The target is a PIN domain-containing protein from Rhodobacterales, and the sequence used here may represent only one domain of it.

Target sequence: MKAVLDACVLYPTVLREILQGAAAAGLYDPVFSERILREWVLATAKLGADAPATAVGEAATLRAAFPRALTRERPEIEARLLLPDPNDVHVLATAIASGADAIVTFNAQDFPGHVLAAEGIARKPEILFRPPDEGL

The binding site is a largely hydrophobic surface formed by a helix and neighbouring loop and strand residues. The binder is a nanobody of 120 residues.

Starting nanobody: QVQLQESGGGLVQAGGSLRLSCAASGSNFTVLAMGWYRQAPGKQRELVAHSIIGMKNYYADSVKGRFTISRDNAKNTVYLQMNSLKPEDTAVYYCNAFVFRPGVLFGEYWGQGTQVTVSS

Structure prediction before any mutation:
């Protein structure tokens, strides 16, 4: 099973480590793009001035561990897609371009089931992921 | 669906020990991570310890050196060995688990909690 990891599930440290561990164990194949990684890094700015630099290093580690996970951005696919939030279109385009089976995200409402079904993509997991109590 | 059942709580004198257990049950799942949170009356729930597949164990600073988390993967069970207990360790202890299920991907589950009371 191949699944796109949205930036919001990479942001919390404990959840990111769980997703990395499951991929390293061969349970699923992760997919992401440079834009997904950039969105994660930029989101850490609210945690403090040094957090984005730490996240750059963490993103580099993720890239190195899963080199086949990195999927080229596809503006031509993005141009034909319509989602409630146009800022999420690149995530769906990454799923289409990579042949992913699912998208892992906290934002179910941003990926309507009928749009995903039309592209042959399973709905995101039902499970709500919450940040750990002690930070990221 | 996965269900978590904690056990091993109770009343103990300061300086004593307890061992908590949490068993995950259900069908067609793999445990990715298990951990322990605690909540004292009037306080926020806090992470105590967790074990993530392929990672070293994590401990909150307040319990390092006194508590040890371990797993029995064959039984889908996590343990928390609590030594040198202090009255400030008094809380309800909750088991948390993250699982993988084919066709669903990921799930987070919580136990019902087990009371630990440490008397002076």
């Amino acid at each position: 099973m191949k699944a796109v990891l949205d930036a919001c599930v990479l942001y919390p440290t404990v959840l990111r480590e769980i997703l990395q561990g499951a991929a390293a164990a061969g349970l699923y194949d992760p997919v992401f793009s440079e834009r997904i990684l950039r969105e994660w890094v930029l989101a850490t700015a609210k945690l403090g001035a040094d957090a984005p630099a730490t996240a750059v290093g963490e993103a580099a580690t993720l890239r190195a561990a899963f080199p086949r996970a990195l999927t080229r951005e596809r503006p031509e696919i993005e141009a034909r897609l319509l989602l409630p939030d146009p800022n999420d279109v690149h995530v769906l385009a990454t799923a289409i371009a990579s042949g992913a089976d699912a998208i892992v995200t906290f934002n179910a409402q941003d990926f309507p089931g009928h749009v995903l079904a039309a592209e042959g993509i399973a709905r995101k997991p039902e499970i709500l992921f919450r940040p750990p109590d002690e930070g990221l | 669906q996965v269900q978590l059942q904690e056990s091993g709580g109770g009343l103990v004198q300061a300086g004593g020990s307890l061992r908590l257990s949490c068993a995950a049950s259900g069908s067609n799942f793999t445990v990715l991570a298990m951990g322990w949170y605690r909540q004292a009356p009037g306080k926020q729930r806090e992470l105590v310890a967790h074990s993530i597949i392929g990672m070293k164990n994590y401990y909150a600073d307040s319990v390092k050196g006194r508590f040890t988390i371990s797993r029995d993967n064959a039984k889908n069970t996590v343990y928390l060995q609590m030594n040198s207990l202090k009255p400030e360790d008094t809380a309800v202890y909750y088991c948390n688990a993250f699982v993988f299920r084919p066709g669903v991907l990921f799930g987070e589950y919580w136990g019902q909690g087990t009371q630990v009371t440490v008397s002076s």

Numbering runs sequentially along each chain and follows no antibody scheme. Initially, the nanobody's CDR1 and CDR2 loops rest against the helix around target Glu17 and Ile18, while CDR3 reaches target Leu27, Tyr28 and Phe129. All structures and effects on binding are computed estimates, and none has been tested experimentally.

## Trial 1: Y58F, F106G and G107S

Binder Phe106 lies against target Leu19, Tyr28, Val104 and Phe129, whereas Gly107 only grazes Ile127 and Tyr58 has no stable contact. Modelling places the triple variant below the running best, here the starting design. No reliable pose emerges. Losing the Phe106 ring probably empties a hydrophobic hollow, although the three effects cannot be separated.

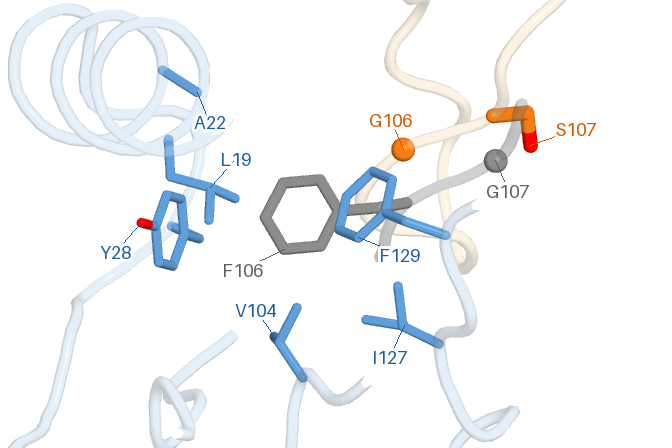
F106G and G107S near target Leu19, Tyr28 and Phe129, with old side chains in gray, new ones in orange and target residues in blue. Only one of the repeated predictions is pictured each time, with dashes for its possible hydrogen bonds; the text counts only contacts that most of the models share.

## Trial 2: L32N, F100H and R101I

In CDR1, Leu32 touches target Ile18 and Ala22. In CDR3, Phe100 touches target Leu27, and Arg101 has no consistent partner. The variant is predicted to be a far worse binder than the running best, and it cannot be placed with confidence. A plausible cause is that two polar side chains now face nonpolar surfaces.

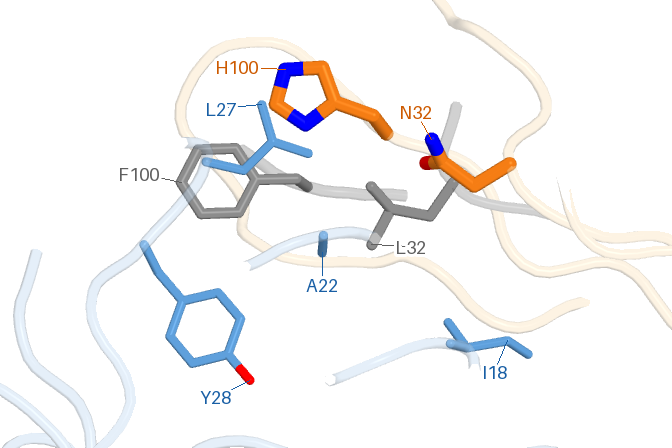
L32N and F100H beside target Ile18, Ala22 and Leu27.

## Trial 3: F100L

The aromatic ring that meets target Leu27 gives way to a branched aliphatic side chain. The binder bearing F100L is expected to hold the target better than the running best, and the substitution is carried forward. Leu100 retains the Leu27 contact, and binder Val104 takes over from Leu105 against target Met1. A smaller, still nonpolar residue may let CDR3 settle more comfortably.

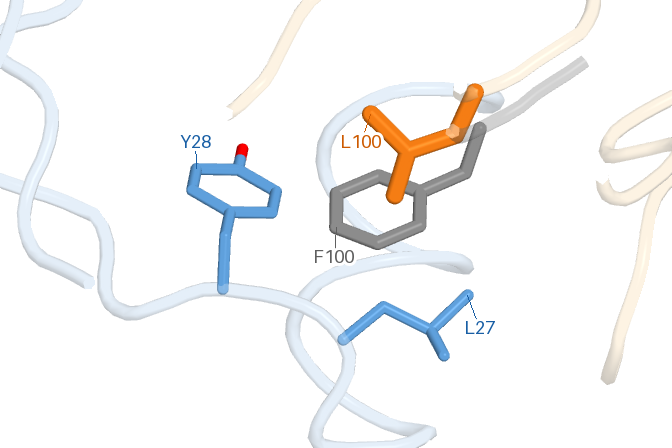
F100L beside target Leu27 and Tyr28.

## Trial 4: F98Y

This substitution adds a hydroxyl to binder Phe98, which now sits among target Leu15, Ile18 and Phe129. In predicted binding, the advantage goes to the running best. Tyr98 keeps Leu15 and Ile18 but loses Phe129. Binder Glu108 meets target Arg130, while binder Val104 leaves Met1. The hydroxyl is probably hard to accommodate in such nonpolar surroundings.

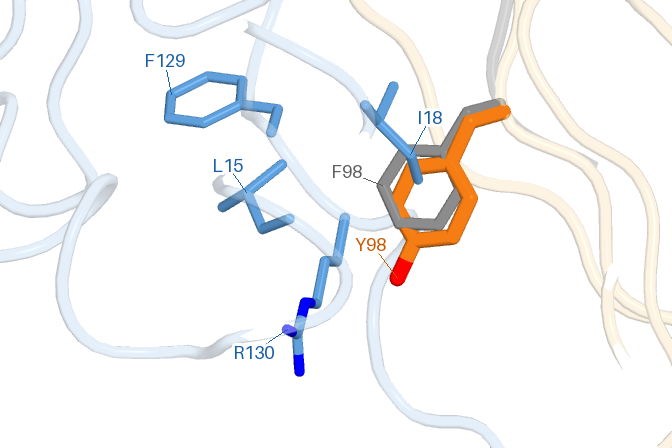
F98Y among target Leu15, Ile18 and Phe129.

## Trial 5: I52S, F98Y and F106Y

Binder Ile52 contacts target Glu17 and Ile18, Phe98 contacts Leu15, Ile18 and Phe129, and Phe106 contacts Leu19, Tyr28 and Val104. Computed affinity falls sharply relative to the running best, with no dependable pose. F98Y is already unfavourable alone, and two further hydroxyls at packed positions may compound the cost.

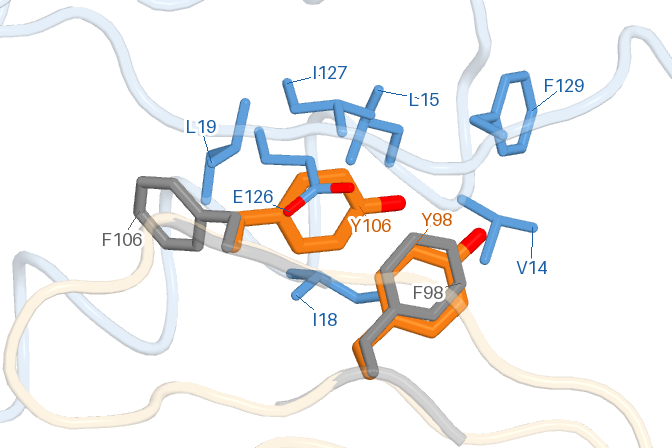
F106Y and F98Y, laid onto the earlier design's pose, near target Ile18, Leu19 and Phe129.

## Trial 6: L100H

Histidine replaces the binder leucine that rests on target Leu27. The prediction puts L100H far below the running best. His100 still reaches Leu27, but the pose shifts. Among other rearrangements, binder Phe106 exchanges target Tyr28 and Val104 for Leu15. The polar imidazole seems a poor partner for Leu27, with consequences that spread along CDR3.

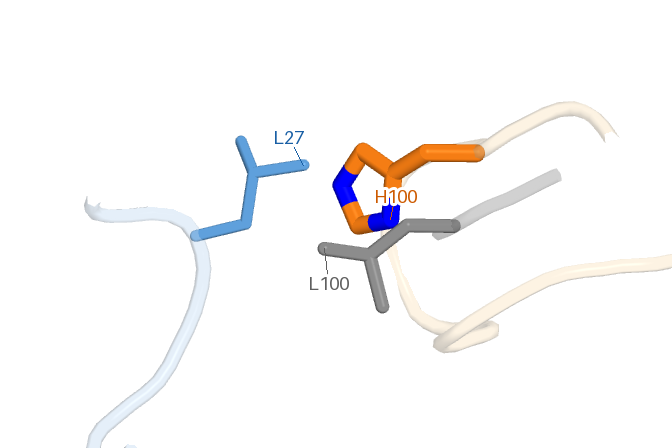
L100H beside target Leu27.

## Trial 7: I52T, L100Y and L105N

Binder Ile52 lies on target Glu17 and Ile18, Leu100 lies on Leu27, and Leu105 brushes the stretch from Arg123 to Glu126. The modelled variant is a much poorer binder than the running best and has no well-defined pose. Each substitution introduces a polar group, which may weaken hydrophobic packing, but none can be singled out.

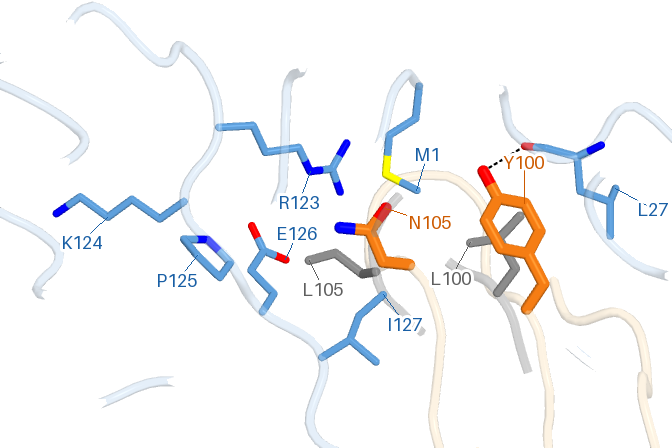
L105N and L100Y near target Met1, Leu27 and Pro125.

## Trial 8: V104I

Binder Val104, which touches target Met1, is lengthened by one carbon. The binder bearing V104I is predicted to bind about as well as the running best, and the substitution is not retained. Ile104 keeps Met1 and also reaches target Ala3. This added contact may be too peripheral to matter.

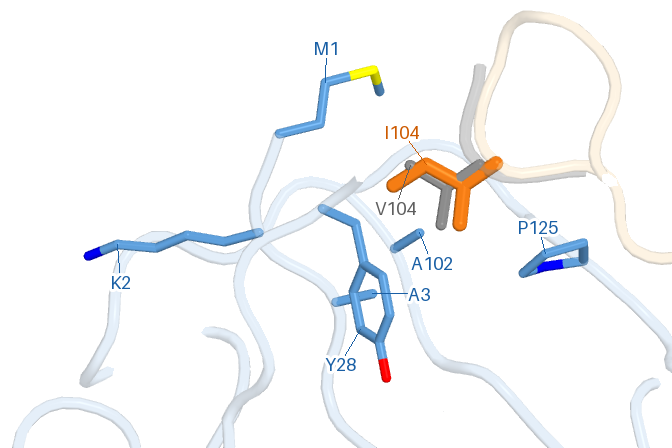
V104I near target Met1 and Ala3.

## Trial 9: I53Y

In CDR2, Ile53 sits against Gly21 of the target helix. The computed comparison strongly favours the running best over I53Y. Tyr53 contacts target Ala25 instead, while binder Tyr37 and Glu108 pick up target Leu136 and Arg130, respectively. These contacts do not explain so large a loss, though the ring may be too bulky to lie close over the glycine.

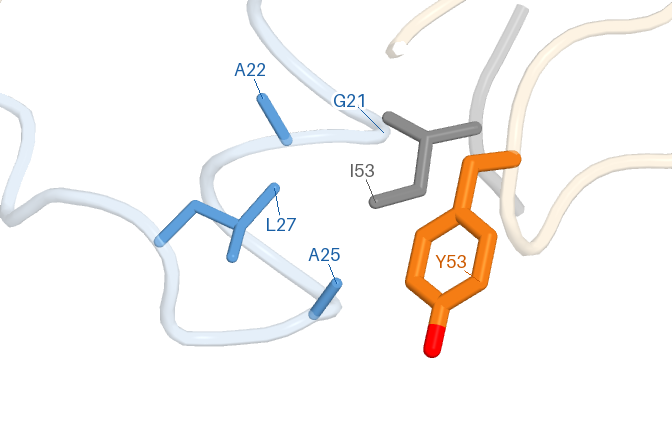
I53Y near target Gly21 and Ala25.

## Trial 10: F98L, L105F and E108A

Binder Phe98 is packed against target Leu15, Ile18 and Phe129, while Leu105 and Glu108 only skim the target's C-terminal region. Predicted affinity drops steeply from that of the running best, and no convincing pose is found. All three replacements are nonpolar, so shape may matter as much as hydrophobicity. Losing the Phe98 ring is one possible cause.

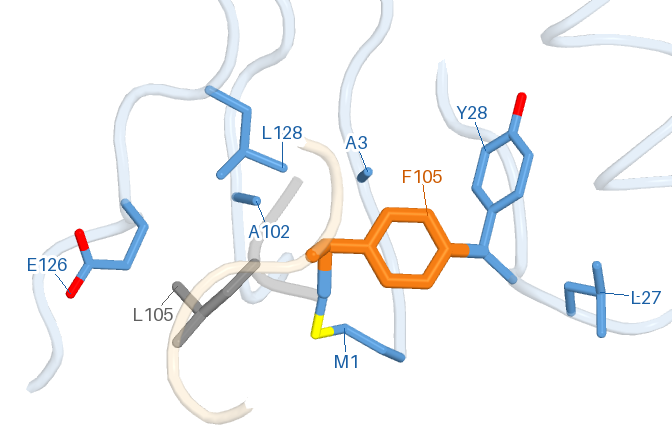
L105F near target Met1, Leu27 and Tyr28.

## Trial 11: H50W

His50, in CDR2 of the running best, touches target Val14. Modelling ranks H50W far beneath the running best. Trp50 contacts target Ile18 and Phe129 instead, and the nanobody moves on the target. The large indole probably crowds a surface already served by binder Phe98.

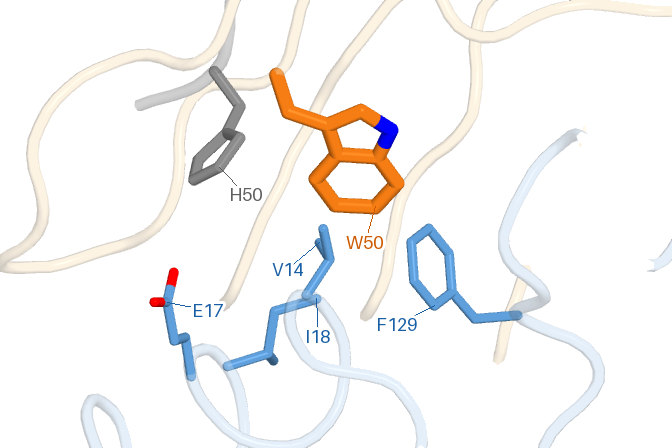
H50W near target Val14, Ile18 and Phe129.

## Trial 12: F106L

Leucine replaces the binder ring that meets target Leu19, Tyr28 and Val104. The variant is expected to be a far weaker binder than the running best. Leu106 contacts target Ile18 and Ile127 instead. Binder Leu105 gains Met1 and Tyr28, but Leu32 and Ile53 lose Ala22 and Gly21 on the target helix. The hollow apparently needs the size and flat shape of phenylalanine.

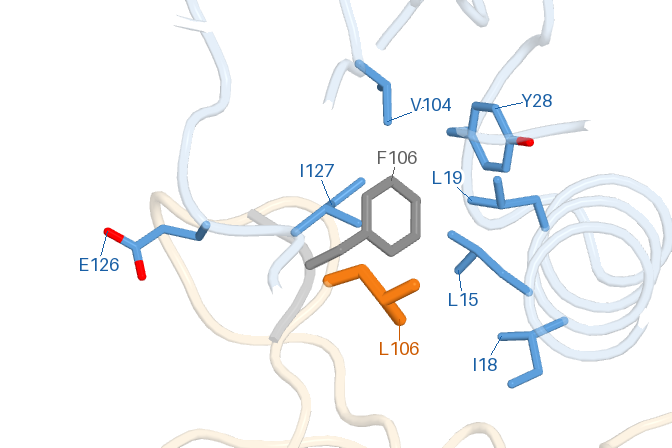
F106L among target Ile18, Leu19, Tyr28 and Ile127.

## Trial 13: I53Y, L100W and G103P

Binder Ile53 and Leu100 rest on target Gly21 and Leu27, respectively, and Gly103 lightly touches Met1 and Arg123. In the model, this binder holds the target far less well than the running best. The pose shifts, with Tyr53 only grazing Gly21, Trp100 remaining on Leu27 and Pro103 making no lasting contact. I53Y is very costly by itself, so the effects of the other two substitutions remain unclear.

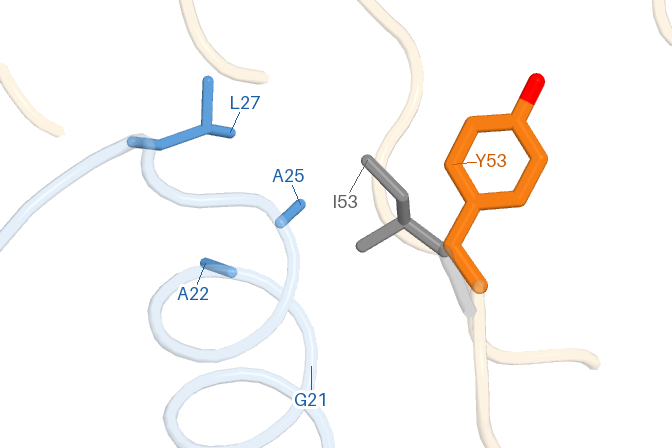
I53Y beside target Gly21, Ala22 and Ala25.

## Trial 14: L32N, M55G and G107I

Binder Leu32 contacts target Ile18 and Ala22, Met55 contacts Glu17, and Gly107 has no regular partner. The running best has a wide predicted advantage, and the variant's placement is uncertain. Making position 32 polar while removing the side chain at 55 plausibly loosens the hold on the helix, though G107I may also contribute.

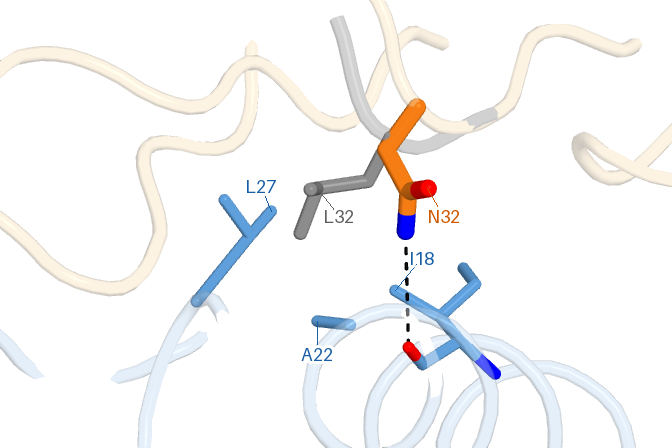
L32N near target Ile18 and Ala22.

## Trial 15: L32Y

A large aromatic residue replaces binder Leu32, next to target Ile18 and Ala22. Computed affinity decreases greatly against the running best, and no trustworthy pose remains. Together with the two variants containing Asn32, this suggests a snug nonpolar space that tolerates extra bulk or polarity poorly.

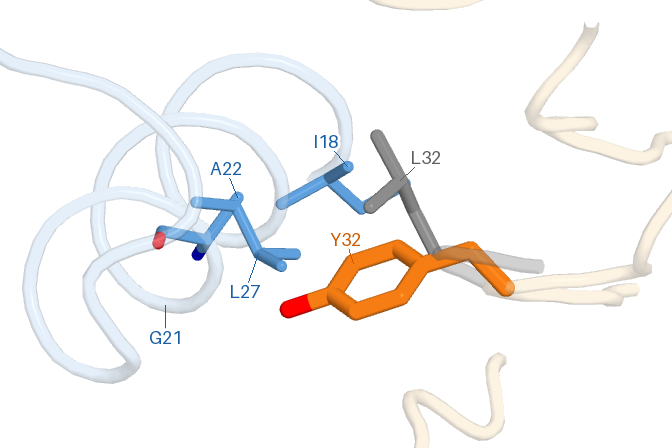
L32Y near target Ile18, Gly21 and Ala22.

## Trial 16: G54L, M55R and Y58I

Of these three CDR2 residues, only Met55 has a persistent contact, with target Glu17. The prediction places the variant above the running best, and all three substitutions are kept. Leu54 covers target Ala24 and Ala25, and Ile58 meets Val14 and Glu17. Arg55 lies along Glu17, Gln20 and Gly21, forming a salt bridge with Glu17. Elsewhere, binder Phe98 loses target Leu15, and Leu105 replaces Val104 against target Met1. Broader coverage of the helix and charge complementarity probably both help, although no substitution is tested alone.

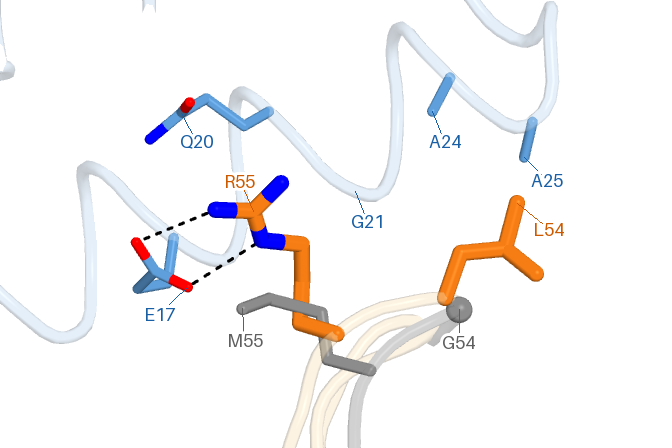
M55R and G54L along target Glu17, Gln20, Gly21, Ala24 and Ala25.

## The resulting design

The best design overall carries G54L, M55R, Y58I and F100L. It is predicted to bind far better than the starting nanobody, and its interface is modelled with confidence.

Final nanobody: QVQLQESGGGLVQAGGSLRLSCAASGSNFTVLAMGWYRQAPGKQRELVAHSIILRKNIYADSVKGRFTISRDNAKNTVYLQMNSLKPEDTAVYYCNAFVLRPGVLFGEYWGQGTQVTVSS

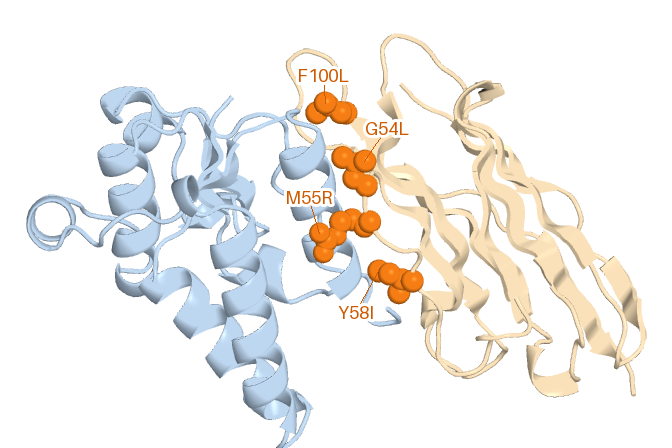
The whole final complex, with the target in pale blue, the binder in pale orange and the side chains that differ from the start as orange spheres.

The predictions favour a closely fitted hydrophobic interface. Phenylalanine is preferred at binder position 98, against target Ile18 and Phe129, and at 106, against Leu19, Tyr28 and Phe129. Leucine suits position 100, opposite target Leu27. On the helix, the models favour retaining binder Leu32, Ile53 and the modestly sized His50, and probably Ile52, which is altered only in combinations. Leu54, Arg55 and Ile58 are favoured as a set, pairing aliphatic coverage with a positive charge at target Glu17. Binder position 104 accepts either valine or isoleucine.

The predictions argue against polar groups at the packed hydrophobic positions, large aromatic rings at binder positions 32, 50 and 53, and a smaller side chain at 106. Additional contacts appear to offer little when they displace these well-fitted residues.